# Mutations in a minibinder against a putative phiE125 gp8 family phage protein

The target was a putative phiE125 gp8 family phage protein from Phreatobacter.

Target sequence: MSLIQTAPPAGEPLGLADLKAFLRLDGVEEDALVLSTAAAARAHLEAMTGRLFLRQGWRILRDAFPPTGRLTLPIGPILSLDAVTVAGEGGPVALAVDRFLLDGTAAPPRLAWRAGSMPQPAIPLAGIALDVTAGFGTAEDVPPSLLQALRLLTAHWFENRALIAVGHEVAVIPRMVEDLVAPFIMRRIA

Starting minibinder sequence: ESSEKLEELFLMFVKLLAKYLKRFEESDDEDDRERSEIPIIQIANIMRNFEELLEEEERKKKQ

Structure prediction before any mutation:
Amino acid sequence: MSLIQTAPPAGEPLGLADLKAFLRLDGVEEDALVLSTAAAARAHLEAMTGRLFLRQGWRILRDAFPPTGRLTLPIGPILSLDAVTVAGEGGPVALAVDRFLLDGTAAPPRLAWRAGSMPQPAIPLAGIALDVTAGFGTAEDVPPSLLQALRLLTAHWFENRALIAVGHEVAVIPRMVEDLVAPFIMRRIA
Amino acid sequence: ESSEKLEELFLMFVKLLAKYLKRFEESDDEDDRERSEIPIIQIANIMRNFEELLEEEERKKKQ
Repeated sequence: MSLIQTAPPAGEPLGLADLKAFLRLDGVEEDALVLSTAAAARAHLEAMTGRLFLRQGWRILRDAFPPTGRLTLPIGPILSLDAVTVAGEGGPVALAVDRFLLDGTAAPPRLAWRAGSMPQPAIPLAGIALDVTAGFGTAEDVPPSLLQALRLLTAHWFENRALIAVGHEVAVIPRMVEDLVAPFIMRRIA
Repeated sequence: ESSEKLEELFLMFVKLLAKYLKRFEESDDEDDRERSEIPIIQIANIMRNFEELLEEEERKKKQ
């Protein structure tokens, strides 16, 4: 696997009170169900779009620096490039971050360096680690349409969890959720 | 809101995790494969803590 979460977000993009008001729930008996469903729905939307809701840390593994001097990243927005590490014969070697130019808000995010200027790792697989801080920021920084998609998907899965558990197709992602996230889907150009 | 509802949610997570593992292993789209790592990690973490959530709900009911 090429992605490692190095620092989880401080919480979830929607608070329990918001979710319960949306679901029209009273009392506290289903709080664990709601929170767990919302966490799964958030992870799903992050996978669909490549956009992470809240600020969090990730390590992105690659085999080599492309000769083009360019690399697209699978997740974003990228708030900062925190470290670049290359596997040397004696262990990991840190590269100065200021050798890289980051376009962290592009879709997909882009990393650039002077072509041919980077060392290649001593191992053939996963010898480059890019440590990034990624996500929109705090909950207030998340686009409102993504928060609405999260509410809708959470409600859909919460209300239909028995059908999903047995694999029933009716529990597929609602069209309104797809429409809300469509502008944010990041596609790598071949 | 019973233990039955918690069991249904757990089974939903099992199904979702299996779906993303299949996409990770089999998808022809490189972006689908790589991004499937996100829900694999996150849903596995939710499931790992799930027994703790069930125990807490039981303790609340006894009080």

All structures and binding outcomes described here were predicted computationally, and none was measured in an experiment.

1. The first mutant carried I41L in the binder's second helix, where the isoleucine had rested against target M1 and W58. It was inferior to the starting design by the score and was dropped. L41 made no lasting contact with the target, and binder D31 lost its salt bridge to target R188. Leucine is the same size as isoleucine but branches farther from the backbone, so the fit probably depended on shape as well as hydrophobicity.

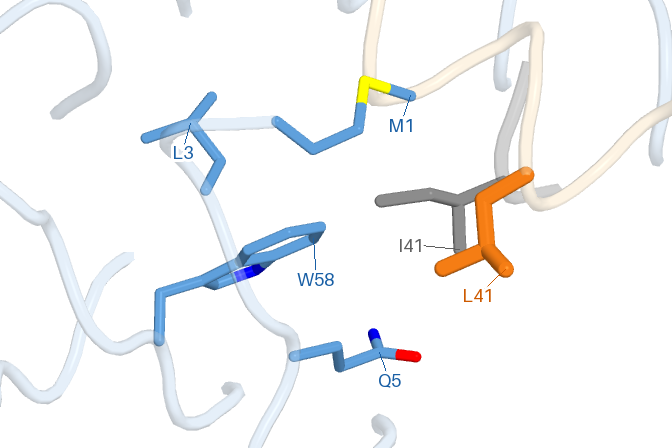
I41L near target M1, L3, Q5 and W58, with the old side chain in gray, the new one in orange and target residues in blue. Only one of the repeated predictions is pictured each time, with dashes for its possible hydrogen bonds; the text goes by what most predictions agree on, which may be fewer bonds.

2. Q42H and I46M were made together in the second helix, where Q42 had touched target A43 and I46 had lain against target A39 and A40. By the score, the pair was inferior to the starting design. H42 still met A43, while M46 kept A40 and traded A39 for target S36. This alanine-rich surface may offer little room for a rigid ring or a longer side chain, but the effects of the two mutations could not be separated.

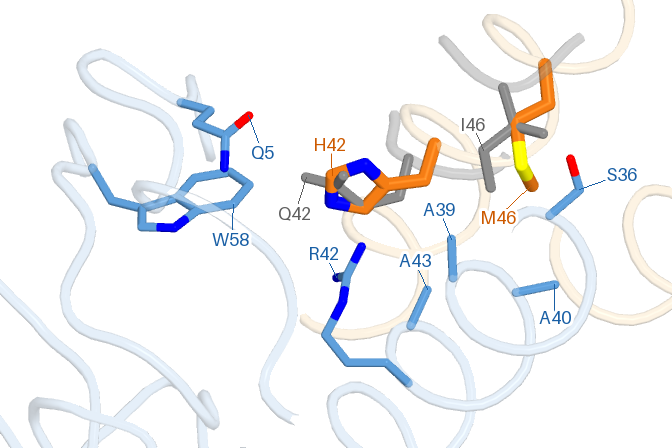
Q42H and I46M, with target residues including S36, A39, A40 and A43.

3. Y20H replaced a tyrosine in the binder's first helix that had both packed against target H44 and formed a hydrogen bond with it. This mutant proved inferior to the starting design by the score. H20 preserved the hydrogen bond but not the packing, which suggested that the larger tyrosine ring contributed something the polar contact alone could not supply.

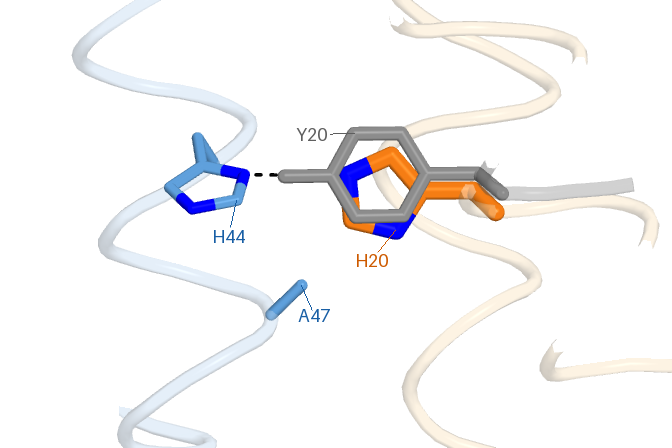
Y20H beside target H44 and A47.

4. L6M changed a first-helix leucine that had been in contact with target L33. The mutant was about level with the starting design by the score and was not adopted. M6 touched the same residue, so either hydrophobic side chain seemed adequate there.

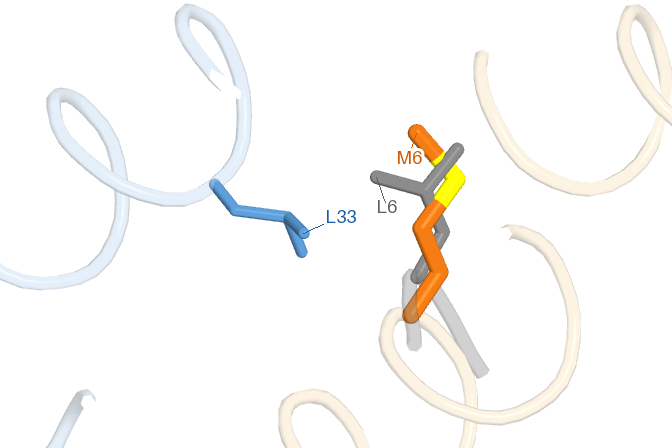
L6M next to target L33.

5. K5D reversed a charge in the first helix. The lysine had formed a salt bridge with target E30 and lain against target L33 and R161, close to the positive charge of the latter. The result was inferior to the starting design by the score. D5 kept the L33 contact and formed a salt bridge with R161 in place of E30. That pairing may have been outweighed by placing a carboxylate near E30 and losing the packing along R161.

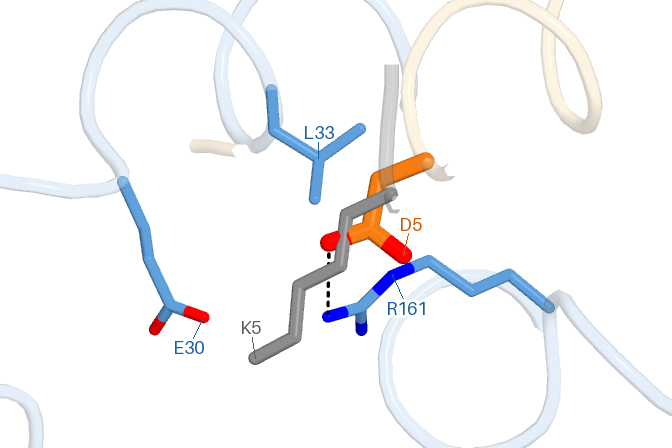
K5D among target E30, L33 and R161.

6. Y20L put an aliphatic side chain in place of the binder tyrosine that had engaged target H44. By the score it was far inferior to the starting design, and the binder could not be placed reliably on the target. Leucine has neither an aromatic ring nor a hydrogen-bonding group, so hydrophobicity alone appeared insufficient at this position.

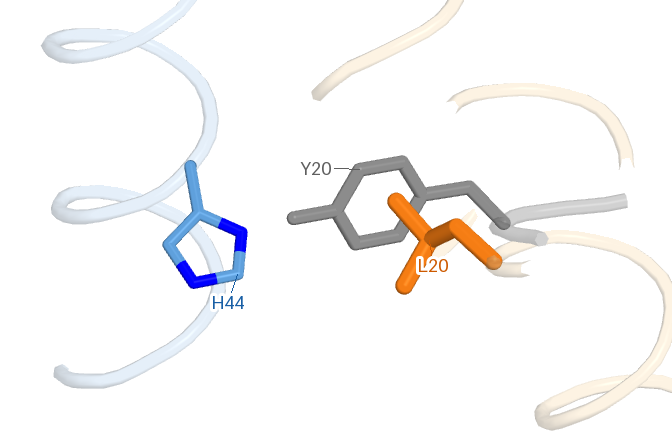
Y20L near target H44, with the mutant laid onto the earlier design's pose.

7. Y20Q exchanged the same tyrosine, the partner of target H44, for a flexible amide. This mutant was also far inferior to the starting design by the score, and its binding geometry was uncertain. Glutamine can form hydrogen bonds but has no ring. Since histidine had cost less than either leucine or glutamine, the series pointed to a preference for an aromatic ring with a polar group.

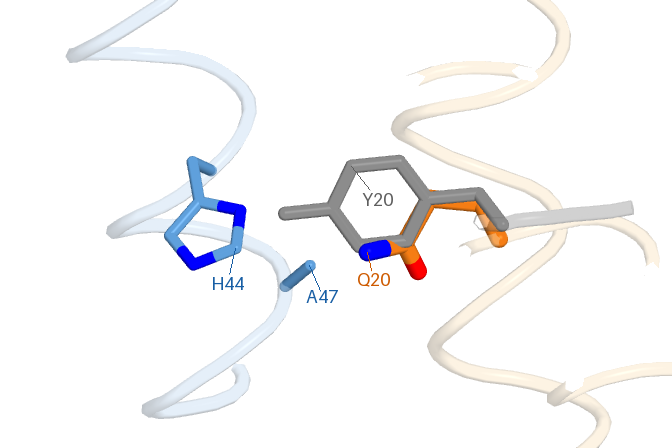
Y20Q with target H44 and A47.

8. E30K and E57D were combined in the second helix. Binder E30 had formed a salt bridge with target R188, whereas E57 had no regular partner on the target. The mutant was comparable to the starting design by the score and was not kept. Neither new residue held a target contact, and both the D31 salt bridge to target R188 and the R35 hydrogen bond to the target M186 backbone disappeared. These interactions seemed dispensable, although new contacts, including a salt bridge from binder E8 to target R161, may have compensated.

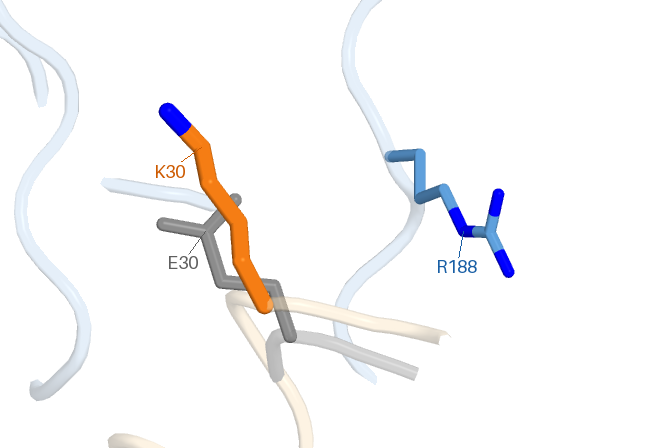
E30K beside target R188.

9. E1M altered the binder's N-terminal residue, which had made no persistent contact with the target. The mutant was superior by the score and became the best design so far. Binder M1 had no persistent contact either, though binder F50 now reached target L33. An indirect effect on how the helices sat was possible, but the contacts did not clearly explain the gain.

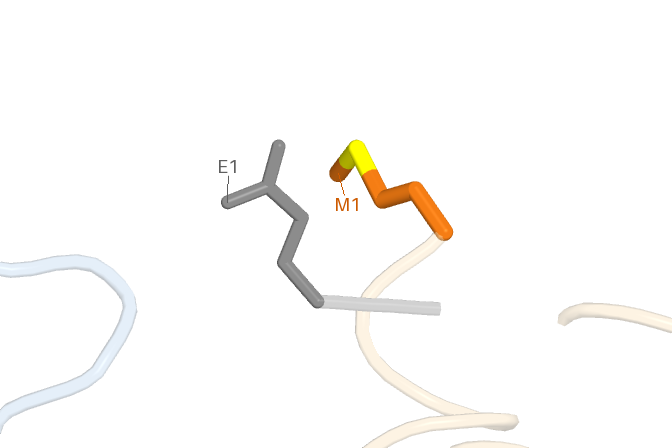
E1M, with the old binder laid onto the new pose and no target residue close enough to be drawn.

10. R35N was introduced into the design carrying E1M. This second-helix arginine had packed against target G50 and M186 and formed hydrogen bonds to the backbone of target P74 and M186. The mutant was far inferior by the score to the best design so far. N35 only grazed target P74 and R188, and binder P39 and I46 lost their contacts with target A43 and A40, respectively. Asparagine was probably too short to span the backbone groups held by arginine, and contacts gained elsewhere did not make up the difference.

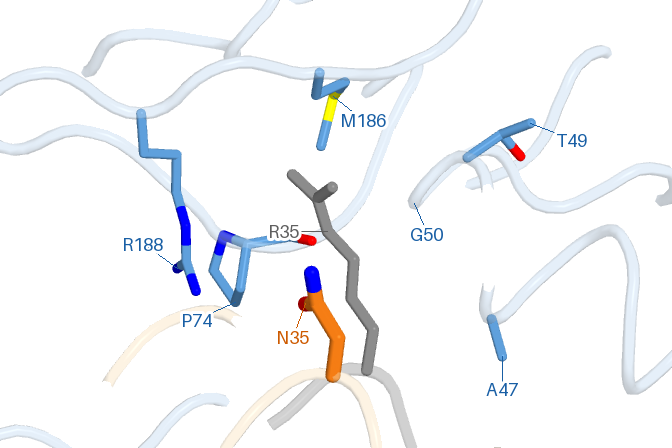
R35N with target residues including G50, P74, M186 and R188.

11. L16Y enlarged a first-helix residue that had sat against target W157 and V170. Relative to the best design so far, it was inferior by the score. Y16 retained W157 but lost V170, suggesting that this hydrophobic patch accommodated a compact aliphatic group better than a long ring with a polar tip.

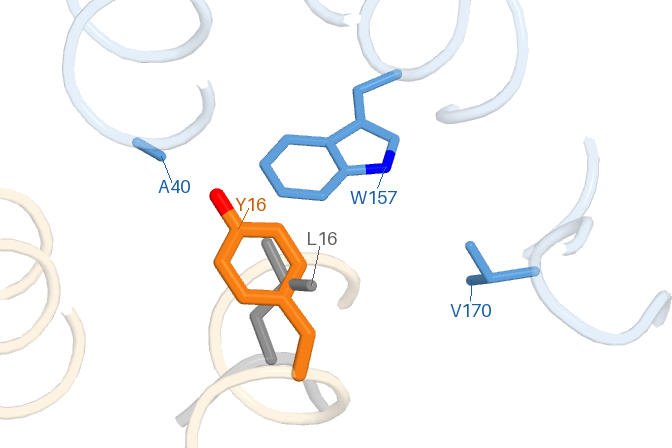
L16Y near target A40, W157 and V170.

12. E34R reversed the charge of a second-helix glutamate that had formed a salt bridge with target R62, made a hydrogen bond to target S2, and touched target L3 and P74. By the score, the mutant was far inferior to the best design so far. No dependable arrangement of the complex emerged. A likely cause was that attraction to R62 had become repulsion, with the added bulk also disturbing the neighboring contacts.

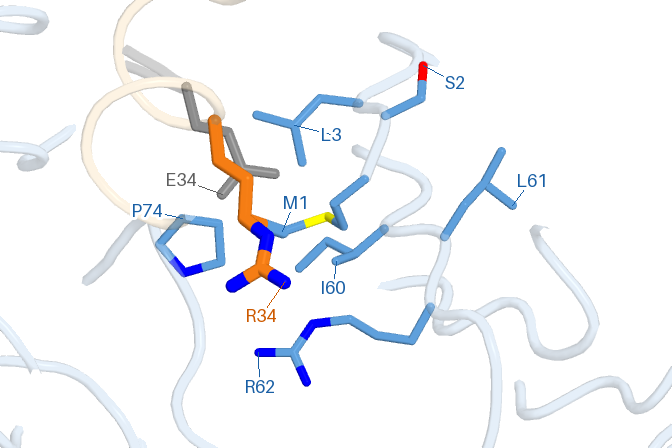
E34R with target residues including S2, L3, R62 and P74.

13. M12G removed a first-helix side chain that had lain against target W157 and I164. The mutant was inferior to the best design so far by a wide margin in the score. G12 maintained no contact with the target. The loss of hydrophobic packing was a plausible cause, and the flexibility of glycine may also have destabilized the helix.

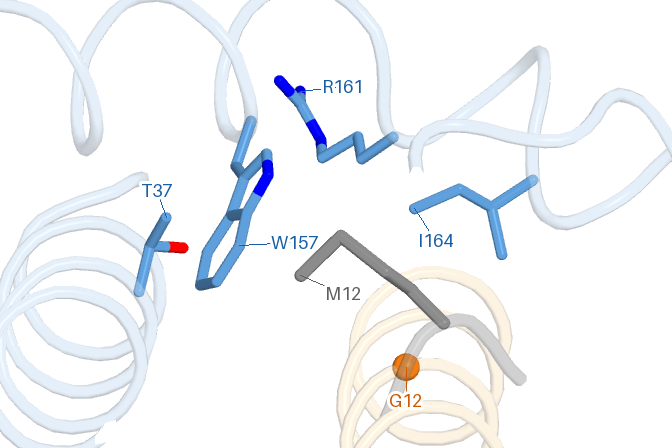
M12G among target T37, W157, R161 and I164.

14. F13I and E37A changed one residue in each helix. F13 had covered target S36 and A40, while E37 had run along target M1, S2 and L3, forming hydrogen bonds to the S2 side chain and the backbone of S2 and L3. The double mutant was far inferior by the score to the best design so far, and its position on the target was unresolved. Alanine cannot make those side-chain hydrogen bonds, and isoleucine lacks the broad face of phenylalanine, so either mutation or both could have been responsible.

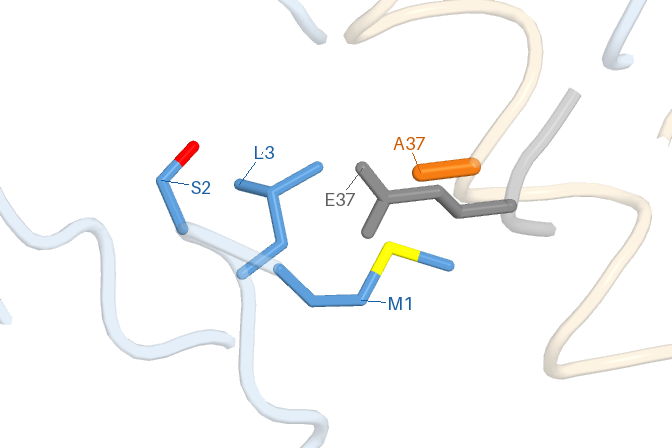
E37A beside target M1, S2 and L3.

15. L6V was paired with P39H. Binder L6 had touched target L33, and P39, in the second helix, had fitted against target A43 and A47. This combination was far inferior by the score to the best design so far and gave no trustworthy model of the complex. Histidine may have been too large for the close approach to the two alanines, although a cost from shortening residue 6 could not be excluded.

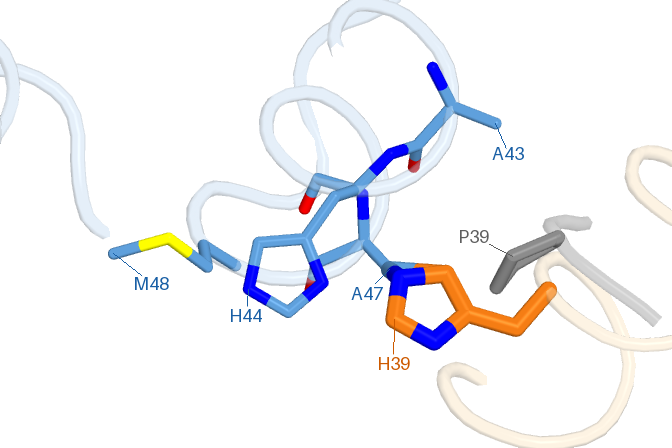
P39H near target A43, H44, A47 and M48.

16. M12L and K19Y were made together in the first helix. M12 had contacted target W157 and I164, and K19 had lacked a stable partner. Superior by the score, this mutant became the best design so far, with both mutations carried forward alongside E1M. L12 preserved the packing that glycine had lost, and Y19 reached target A171. Binder E8 gained a salt bridge to target R161, K15 met target I164 and I38 met target L3, while F50 left target L33. Wider coverage by the first helix may have produced the gain, but neither mutation could be credited alone.

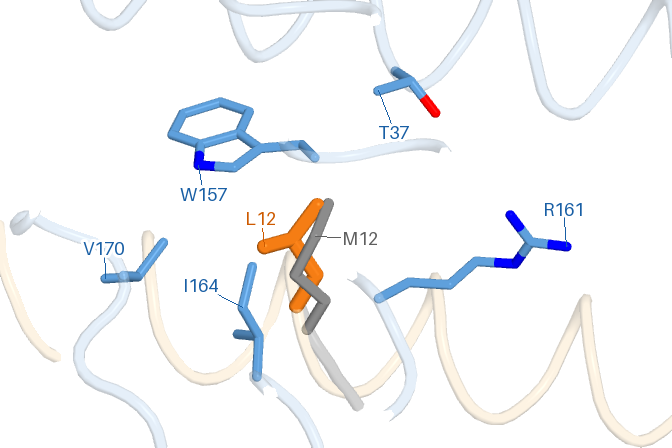
M12L with target residues including W157, I164 and V170.

17. S2N changed a residue in the binder's N-terminal loop that had no consistent contact with the target. By the score, the mutant was roughly equal to the best design so far, which was retained. N2 likewise found no partner. Binder F13 gained a contact with target T37 and F50 regained target L33, showing that added contacts did not always bring a predicted benefit.

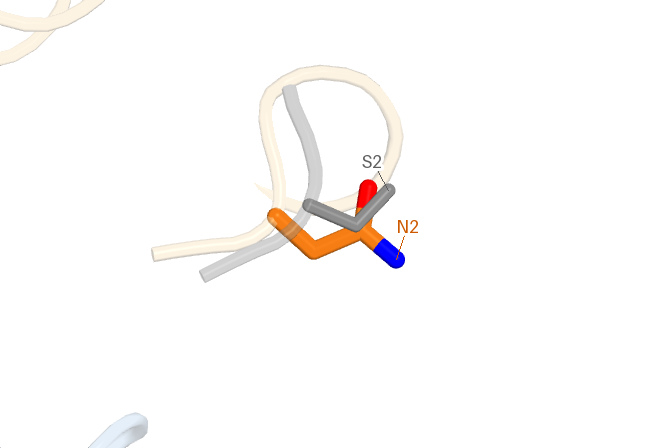
S2N, with no target residue near enough to be shown.

18. K5I replaced the binder lysine that had paired with target E30 and lain against target L33 and the like-charged R161. The mutant was superior by the score to the best design so far and was kept. I5 packed against target E30, L33, F158 and R161, and binder L9 also reached F158 and R161, although binder I38 and I41 lost contacts near the target's N terminus. Taken with K5D, this suggested that the site favored nonpolar packing over either charge, perhaps because a charge that attracts one of E30 and R161 repels the other.

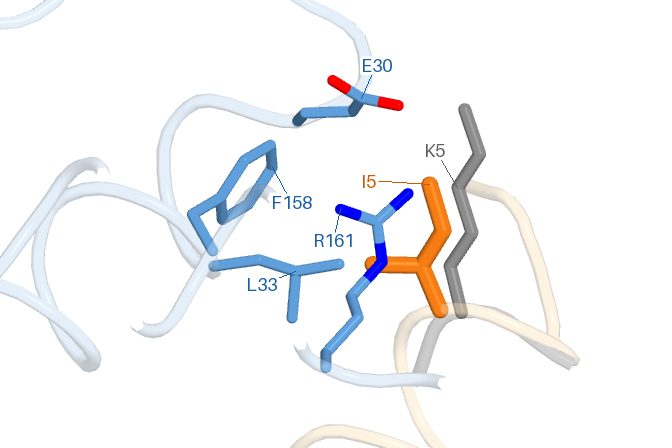
K5I among target E30, L33, F158 and R161.

The best design overall carried E1M, K5I, M12L and K19Y. It was far superior to the starting design by the score, and its interface was predicted with confidence.

Final minibinder sequence: MSSEILEELFLLFVKLLAYYLKRFEESDDEDDRERSEIPIIQIANIMRNFEELLEEEERKKKQ

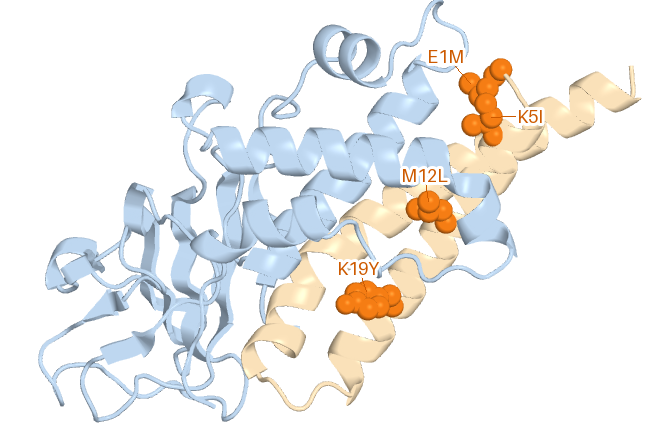
The whole final complex, with the target in pale blue, the binder in pale orange and the side chains that differ from the start as orange spheres.

Along the binder's first helix, the predictions favored hydrophobic side chains: isoleucine at position 5 against target L33, F158 and R161, and leucines at 12 and 16 against the patch formed by target W157, I164 and V170. Position 6 accepted leucine or methionine, whereas position 20 preferred tyrosine, which offered both a ring and a hydrogen bond to target H44. Methionine at position 1 was favored for unclear reasons, though it touched target L33 in the final model. Tyrosine at 19 was supported only in combination with L12.

Along the second helix, the predictions favored glutamate at 34 beside target R62, a long arginine at 35 reaching the backbone of target P74 and M186, and isoleucine over leucine at 41. Retaining binder E37 at the target's N terminus, and F13, P39, Q42 and I46 against its alanine-rich helix, was also favored, although that evidence came only from double mutants. The changes to avoid, by these predictions, were a negative charge at 5, a positive charge at 34, a truncated side chain at 12 or 35, a bulky tyrosine at 16, and loss of the aromatic ring at 20.